Varying a minibinder against a DinB-like protein

The target is a DinB-like domain-containing protein from the Terrabacteria group.

Target sequence: MESRDLLLTAFDNVEESVRGALDGVDPALLTVRLDPDANTIAWLVWHLTRVQDDHVAEVAGVEQAYTDAGWADRFALPFPPSAHGYGFSSADVGRTDITDPQLLVDYHADVHRRTAEFLRTLSAADLDRVVDERWDPPVTLGVRLLSVIGDDLQHAGQAALLRGLLERR

Starting binder sequence: SWFERASRFADKIMDFVEKDGGKSRDGLEIALALLEATLALIYAAAGGDYENPEFIRVAKQLEKFIDEVEALLAQ

Structure prediction before any mutation:
């Protein structure tokens, strides 16, 4: 098993985690806040998918799914298409008004498929390619992909936690 | 369950380490990063219920694998 294959397995796990967090969920829970400043299930899943879409498309040199496949129009959020939720205020989290769990699942599935297609093109040497010179040491493709996986898994875990808390109260 | 998925993924990471992935520092660093992310996931999924037997079992499994990979990186 090459490092590329392990990274692909990790992104498969992200998709399984997203599907698990949303499977059978009451749509009314997607936008519920545990307190006025809490993130929502909707924002957590949209945000993680937006970050993966944006970052993978950038390193692959392609247009991201959000704008290329009409997802921005289908979500119809009051943000520019470039928005991915990083640095959102509490108010902006609240304006991330997504109440269709299947829309989130379908967007993530498209992003996952595109991620998997990109990963299958990579050689071991490609993972050592520098993709961001602004850091010391510079960020390689492998390191960038690991960063995306880590953020995705943490946000998916937060969504699962939030769902469990809301369902038990 | 989330814990079963995490346990299966942890096993796949260690299969990678035991084969060719453990022969390079880059492979070991990838494995360590993924094990740590998986541990963070199950803490988040447990929601403070750390006496859950599934959580305890999988957390111990992940901590053991992290220790093993850290030991290999230290060589």
């Amino acid at each position: 098993m090459e490092s590329r294959d392990l990274l692909l397995t990790a992104f498969d796990n992200v998709e399984e985690s997203v599907r698990g967090a949303l499977d059978g969920v009451d749509p009314a829970l997607l936008t519920v806040r545990l307190d006025p400043d809490a993130n929502t299930i909707a924002w957590l899943v949209w945000h993680l998918t937006r970050v993966q879409d944006d970052h993978v498309a950038e390193v692959a040199g392609v247009e991201q799914a959000y704008t290329d496949a009409g997802w921005a129009d289908r979500f119809a959020l009051p943000f520019p298409p470039s928005a991915h939720g990083y640095g959102f205020s509490s108010a902006d989290v609240g304006r991330t008004d997504i109440t269709d769990p299947q829309l989130l699942v379908d967007y993530h599935a498209d992003v996952h498929r595109r991620t998997a297609e990109f990963l299958r093109t990579l050689s071991a040497a490609d993972l050592d390619r520098v993709v961001d010179e602004r850091w010391d040491p510079p960020v390689t493709l492998g390191v960038r992909l690991l960063s995306v996986i880590g953020d995705d898994l943490q946000h998916a875990g937060q969504a699962a936690l939030l769902r469990g808390l809301l369902e038990r109260r | 369950s989330w814990f079963e998925r995490a346990s299966r993924f942890a096993d796949k990471i260690m299969d990678f380490v035991e084969k060719d992935g453990g022969k390079s520092r880059d492979g070991l660093e990838i494995a360590l990063a993924l094990l740590e992310a998986t541990l963070a996931l199950i803490y988040a999924a447990a929601g403070g219920d750390y006496e859950n037997p599934e959580f305890i079992r999988v957390a111990k499994q992940l901590e053991k694998f992290i220790d093993e990979v850290e030991a290999l990186l230290a060589q």

All structures and binding outcomes here are computed predictions, with no measurements behind them.

Would a binder carrying Gly27Leu be preferred over the starting design? Yes, it is predicted to bind far better. Gly27, in the binder's second helix, only grazes the target's Ser3, whereas leucine rests against the target's Glu2 and Leu6. Nearby, the binder's Phe16 and Ile30 shift their contacts. A nonpolar side chain probably fills space that glycine leaves empty. This variant becomes the baseline, the design to beat.

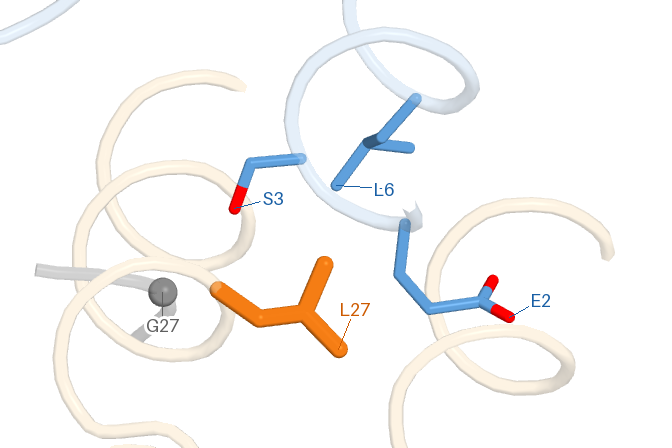
Gly27Leu, with the old side chain gray, the new one orange and the target's Glu2, Ser3 and Leu6 blue. The close-ups each come from a single predicted structure, whose polar contacts are dashed; the discussion ignores those that don't recur across predictions.

Is binding lower or higher after Ala33Ile? Lower, by prediction. Both side chains reach from the second helix to the target's Leu146, but the neighboring binder residue Leu34 loses the target's Ile149. The branched isoleucine may crowd a spot that alanine already fits, and Ala33 stays.

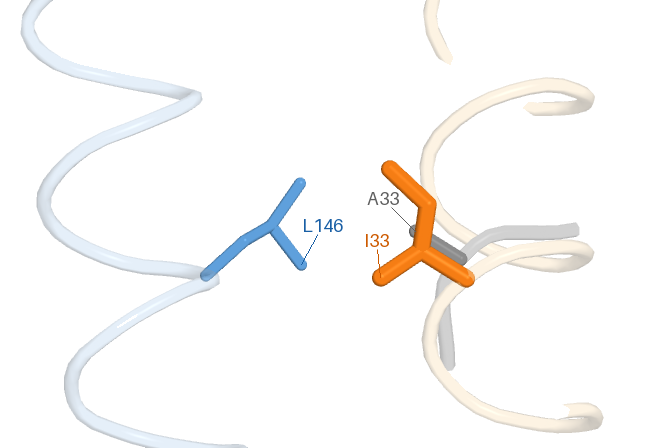
Ala33Ile beside the target's Leu146.

What does Ala31Leu mean for binding? Predicted binding is greatly reduced. Ala31, also in the second helix, just brushes the target's Leu6. The variant cannot be placed reliably on the target, so lack of room for leucine is only a guess. The baseline keeps alanine.

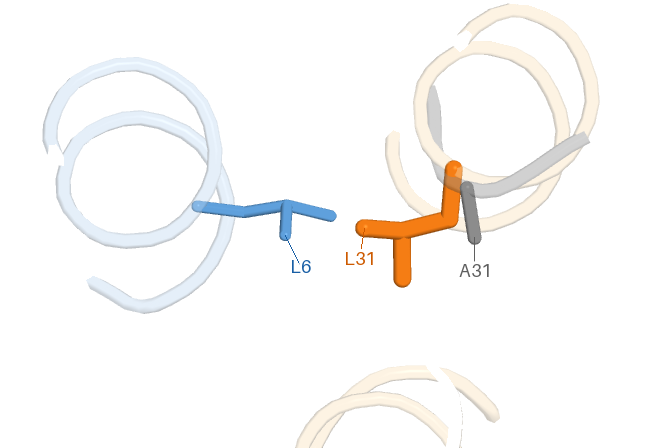
Ala31Leu laid onto the earlier design's pose, near the target's Leu6.

In what direction, if any, would Trp2Phe with Ala6Gln move binding? Sharply upward, in the prediction. Both lie in the first helix. Phe2 retains tryptophan's contacts with the target's Gly157 and Ala160 but gives up Ser17 and Ala156. Ala6 has no lasting partner, while the amide of Gln6 hydrogen-bonds to the target's Asn13 and Ser17. These bonds plausibly help, though the trial does not separate the mutations. Both enter the baseline.

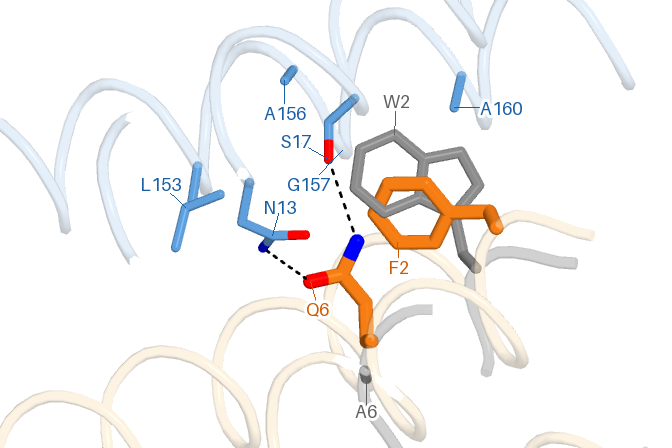
Trp2Phe and Ala6Gln with the target's Asn13, Ser17, Ala156, Gly157 and Ala160.

Would Phe16His be preferred over the baseline? No, the two are predicted to bind about equally. Either ring extends from the first helix to cover the target's Asp5, Leu6 and Thr9. Histidine adds a hydrogen bond to that threonine, but the binder's Asp20 now lies near the target's Glu2, and their repulsion may offset it. Phe16 remains.

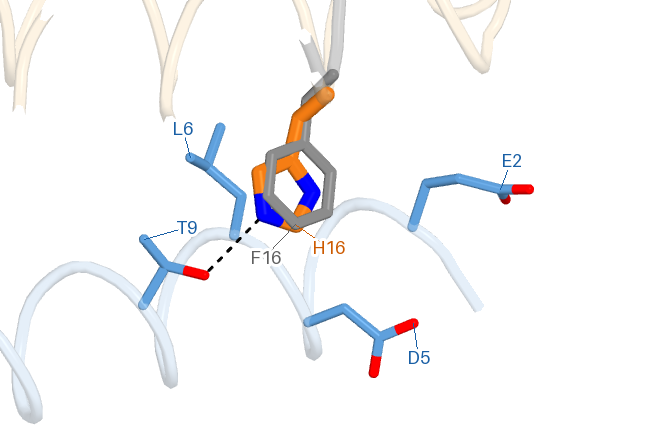
Phe16His with the target's Glu2, Asp5, Leu6 and Thr9.

Is binding lower or higher after Arg5Ser and Lys12Tyr? It is predicted to be far lower. In the baseline's first helix, Arg5 lies along the target's Glu16 and Ser17, and Lys12 meets the target's Thr9. Removing a positive charge near glutamate could hurt, but the variant yields no trustworthy bound arrangement, and either mutation could be responsible. Neither is kept.

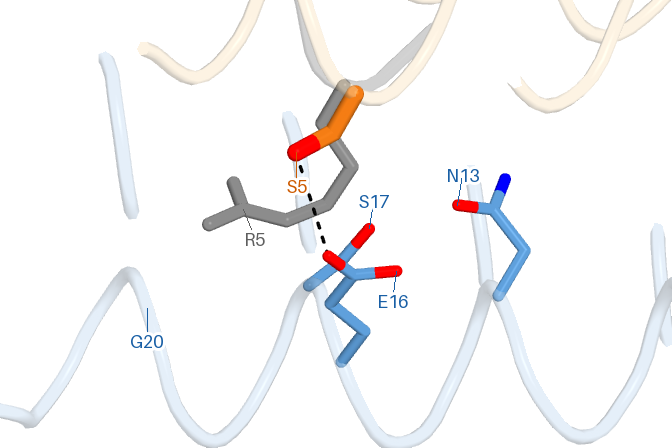
Arg5Ser with the target's Asn13, Glu16, Ser17 and Gly20.

What is the consequence of Asp26Gln? Predicted binding is enhanced. Asp26, in the second helix, holds a negative charge close to the target's Asp128. Neutral glutamine instead hydrogen-bonds to the target's Asp128, Ser3 and Ala124 backbone, and nestles against its Ala124 and Leu127. Trading repulsion for hydrogen bonds likely explains the gain, and Gln26 joins the baseline.

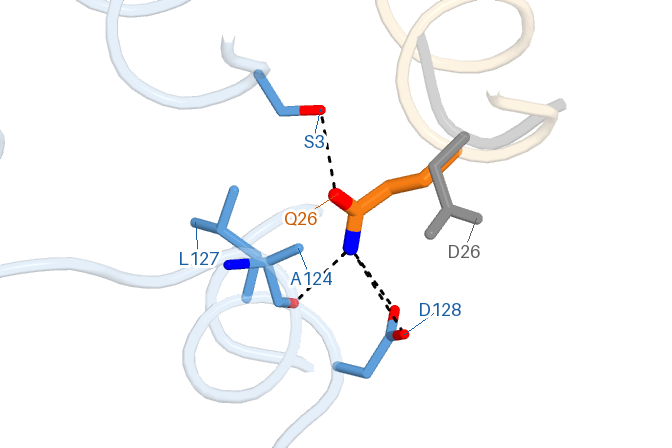
Asp26Gln with the target's Ser3, Ala124, Leu127 and Asp128.

Which way, if any, would Phe16Tyr with Ala31Thr move binding? Downward, as computed. Tyrosine preserves the ring's contacts and adds a hydrogen bond to the target's Thr9, while Thr31, like alanine, only skims the target's Leu6. The binder's Arg5 loses the target's Ser17, but these small shifts do not clearly explain the decline. Both mutations are dropped.

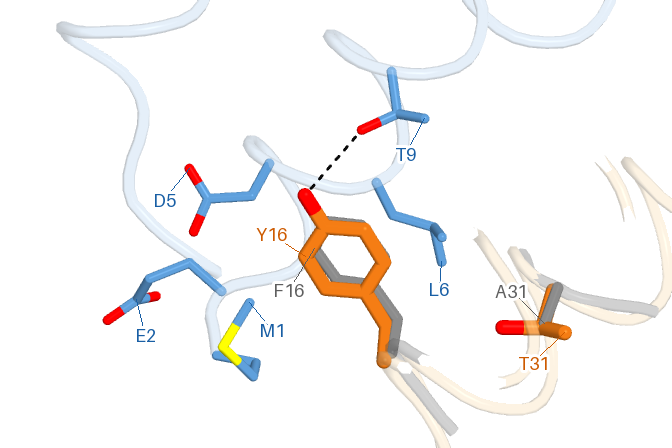
Phe16Tyr and Ala31Thr with the target's Met1, Asp5, Leu6 and Thr9.

Would Ser24Asp with Glu70Lys be favored for engaging the target? No, predicted binding is about the same. The binder's loop position 24 hardly reaches the target's Ser3 with either side chain, and position 70, in its third helix, has no consistent target partner. Both seem too peripheral for these charge changes to matter, and the baseline stands.

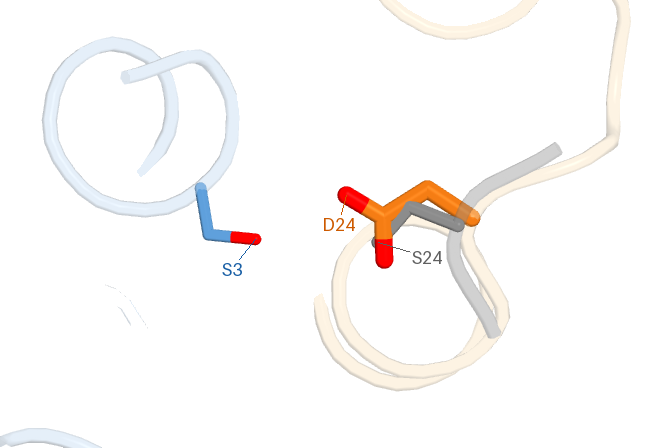
Ser24Asp near the target's Ser3.

Is binding weaker or stronger after Phe9Glu and Lys12Met? Weaker, by prediction. Phe9, in the first helix, covers the target's Thr9, Ala10 and Asn13, and glutamate loses the alanine. Met12 meets the target's Thr9 as lysine does. A charged group probably suits this patch less than a ring, although methionine may share the blame. Neither is carried forward.

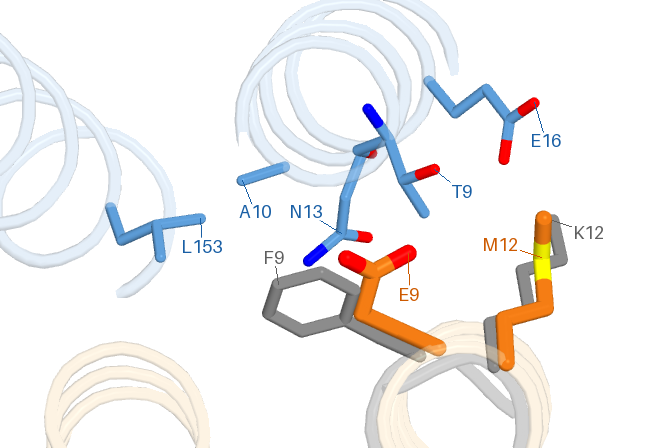
Phe9Glu and Lys12Met with the target's Thr9, Ala10 and Asn13.

What do Phe9Val and Ser24Tyr together do to binding? They greatly reduce it in the prediction. Of the ring's target partners, valine reaches only Asn13, and Tyr24 finds no stable contact. The binder's Arg5 and Gln6 lose the target's Ser17, and its Phe2 loses the target's Gly157. This suggests a less well seated first helix, though neither mutation is tested alone. The baseline is unchanged.

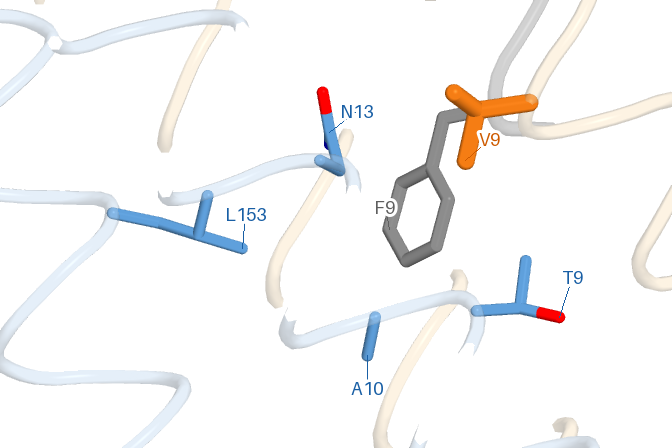
Phe9Val with the target's Thr9, Ala10, Asn13 and Leu153.

In what direction, if any, would Phe2Thr move binding? In neither; predicted binding stays roughly level. Phe2 leans on the target's Gly157 and Ala160, while threonine merely grazes the latter. Contacts shift elsewhere, with the binder's Leu41 picking up the target's Gly157. A ring thus appears dispensable here, but without a gain Phe2 stays.

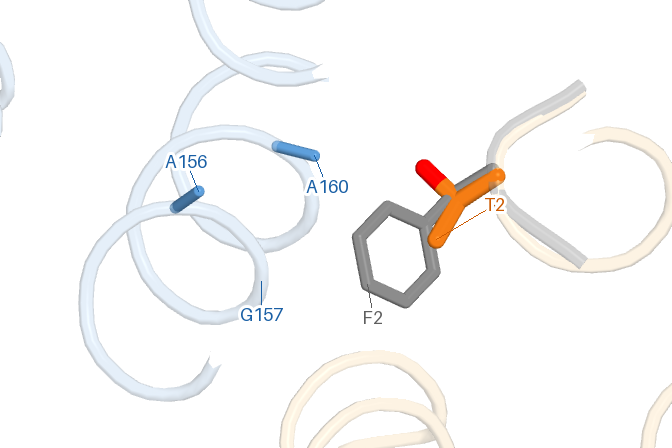
Phe2Thr with the target's Ala156, Gly157 and Ala160.

Would Lys19Phe be preferred over the baseline? No, neither is expected to bind appreciably better. Both side chains reach from the first helix to the target's Met1, though the binder's Leu27 loses that contact in the variant. This terminal loop residue may offer a ring little extra to hold. Lys19 is retained.

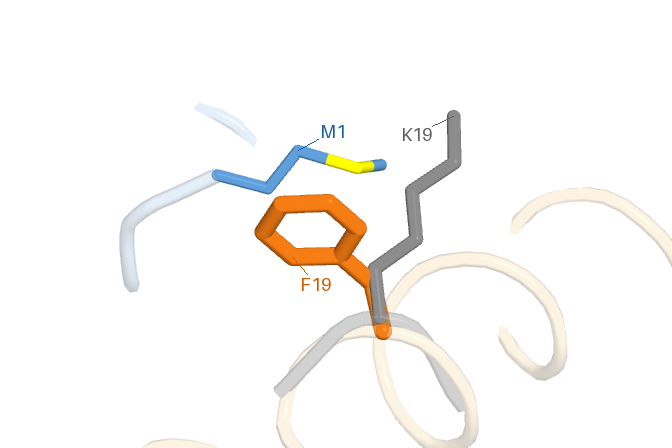
Lys19Phe beside the target's Met1.

Is binding lower or higher after Leu41Gly and Ala45Phe? Higher, as modelled. The positions sit a turn apart in the second helix. Leu41 presses on the target's Leu153, which glycine scarcely reaches. Meanwhile, Ala45's faint touch on the target's Leu161 gives way to a ring spread over the target's Gly157, Ala160 and Leu161, and the binder's Ala40 gains the target's Gln154. Moving bulk along the helix may improve the fit, since a target glycine leaves room for a ring. The pair is adopted and shares the credit.

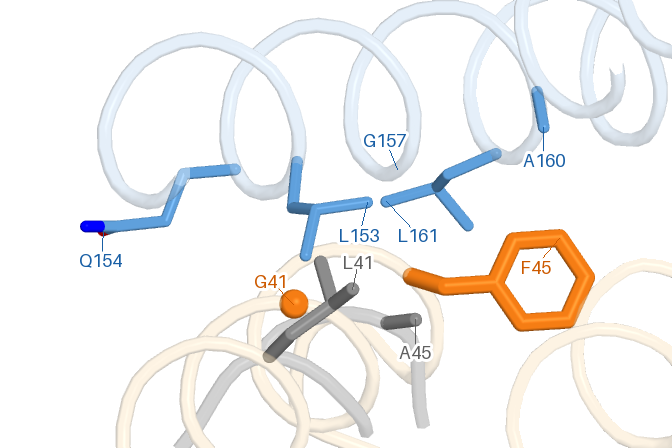
Leu41Gly and Ala45Phe with the target's Leu153, Gln154, Gly157, Ala160 and Leu161.

What follows from Phe16Trp with Gln26Phe? Predicted binding is reduced. Tryptophan keeps the target's Met1, Asp5 and Leu6 but loses Thr9. Phe26 touches the target's Ser3 and Leu127 yet cannot make glutamine's hydrogen bonds, and the binder's Ile30 loses the target's Leu7. Either mutation could account for the drop, and both are set aside.

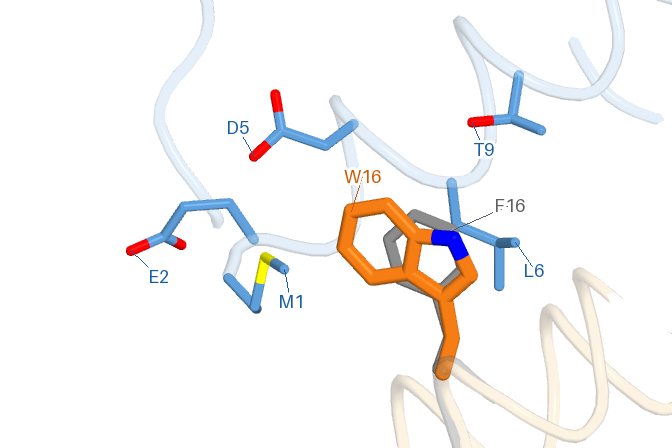
Phe16Trp with the target's Met1, Asp5, Leu6 and Thr9.

The best design of the series carries Trp2Phe, Ala6Gln, Asp26Gln, Gly27Leu, Leu41Gly and Ala45Phe. It is predicted to bind far better than the start, through a confidently modelled interface.

Final binder sequence: SFFERQSRFADKIMDFVEKDGGKSRQLLEIALALLEATLAGIYAFAGGDYENPEFIRVAKQLEKFIDEVEALLAQ

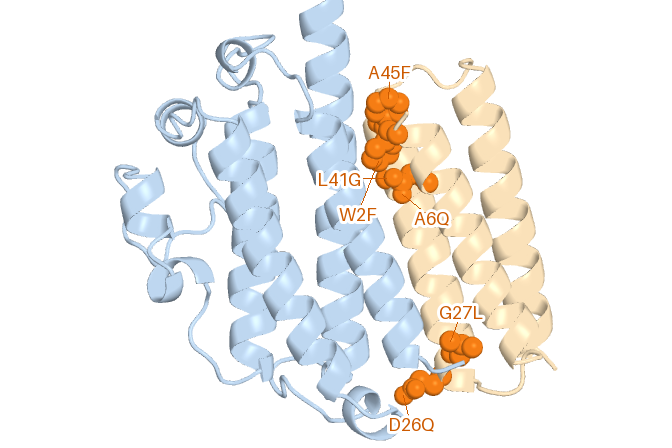
The final complex, with the target pale blue, the binder pale orange and side chains that differ from the start as orange spheres.

For this target, the predictions favor a largely nonpolar face built from two binder helices. On the second, Leu27, Ile30, Ala33 and Leu34 cover the patch around the target's Leu6 and Leu146, while Phe45, paired with Gly41, covers the target's Gly157, Ala160 and Leu161. On the first, Phe9 and a modest ring at position 16, phenylalanine or histidine, flank the target's Thr9. Polar target sites favor neutral hydrogen-bonding partners: the binder's Gln6 for Asn13 and Ser17, and its Gln26 for Ser3 and Asp128.

The predictions disfavor aspartate at binder position 26, glycine at 27 and bulky replacements for the alanines at 31 and 33. Paired mutations also caution, less directly, against replacing Arg5, Phe9 or Lys12, or enlarging the ring at 16. Binder positions 2, 19, 24 and 70 tolerate some change with little predicted effect.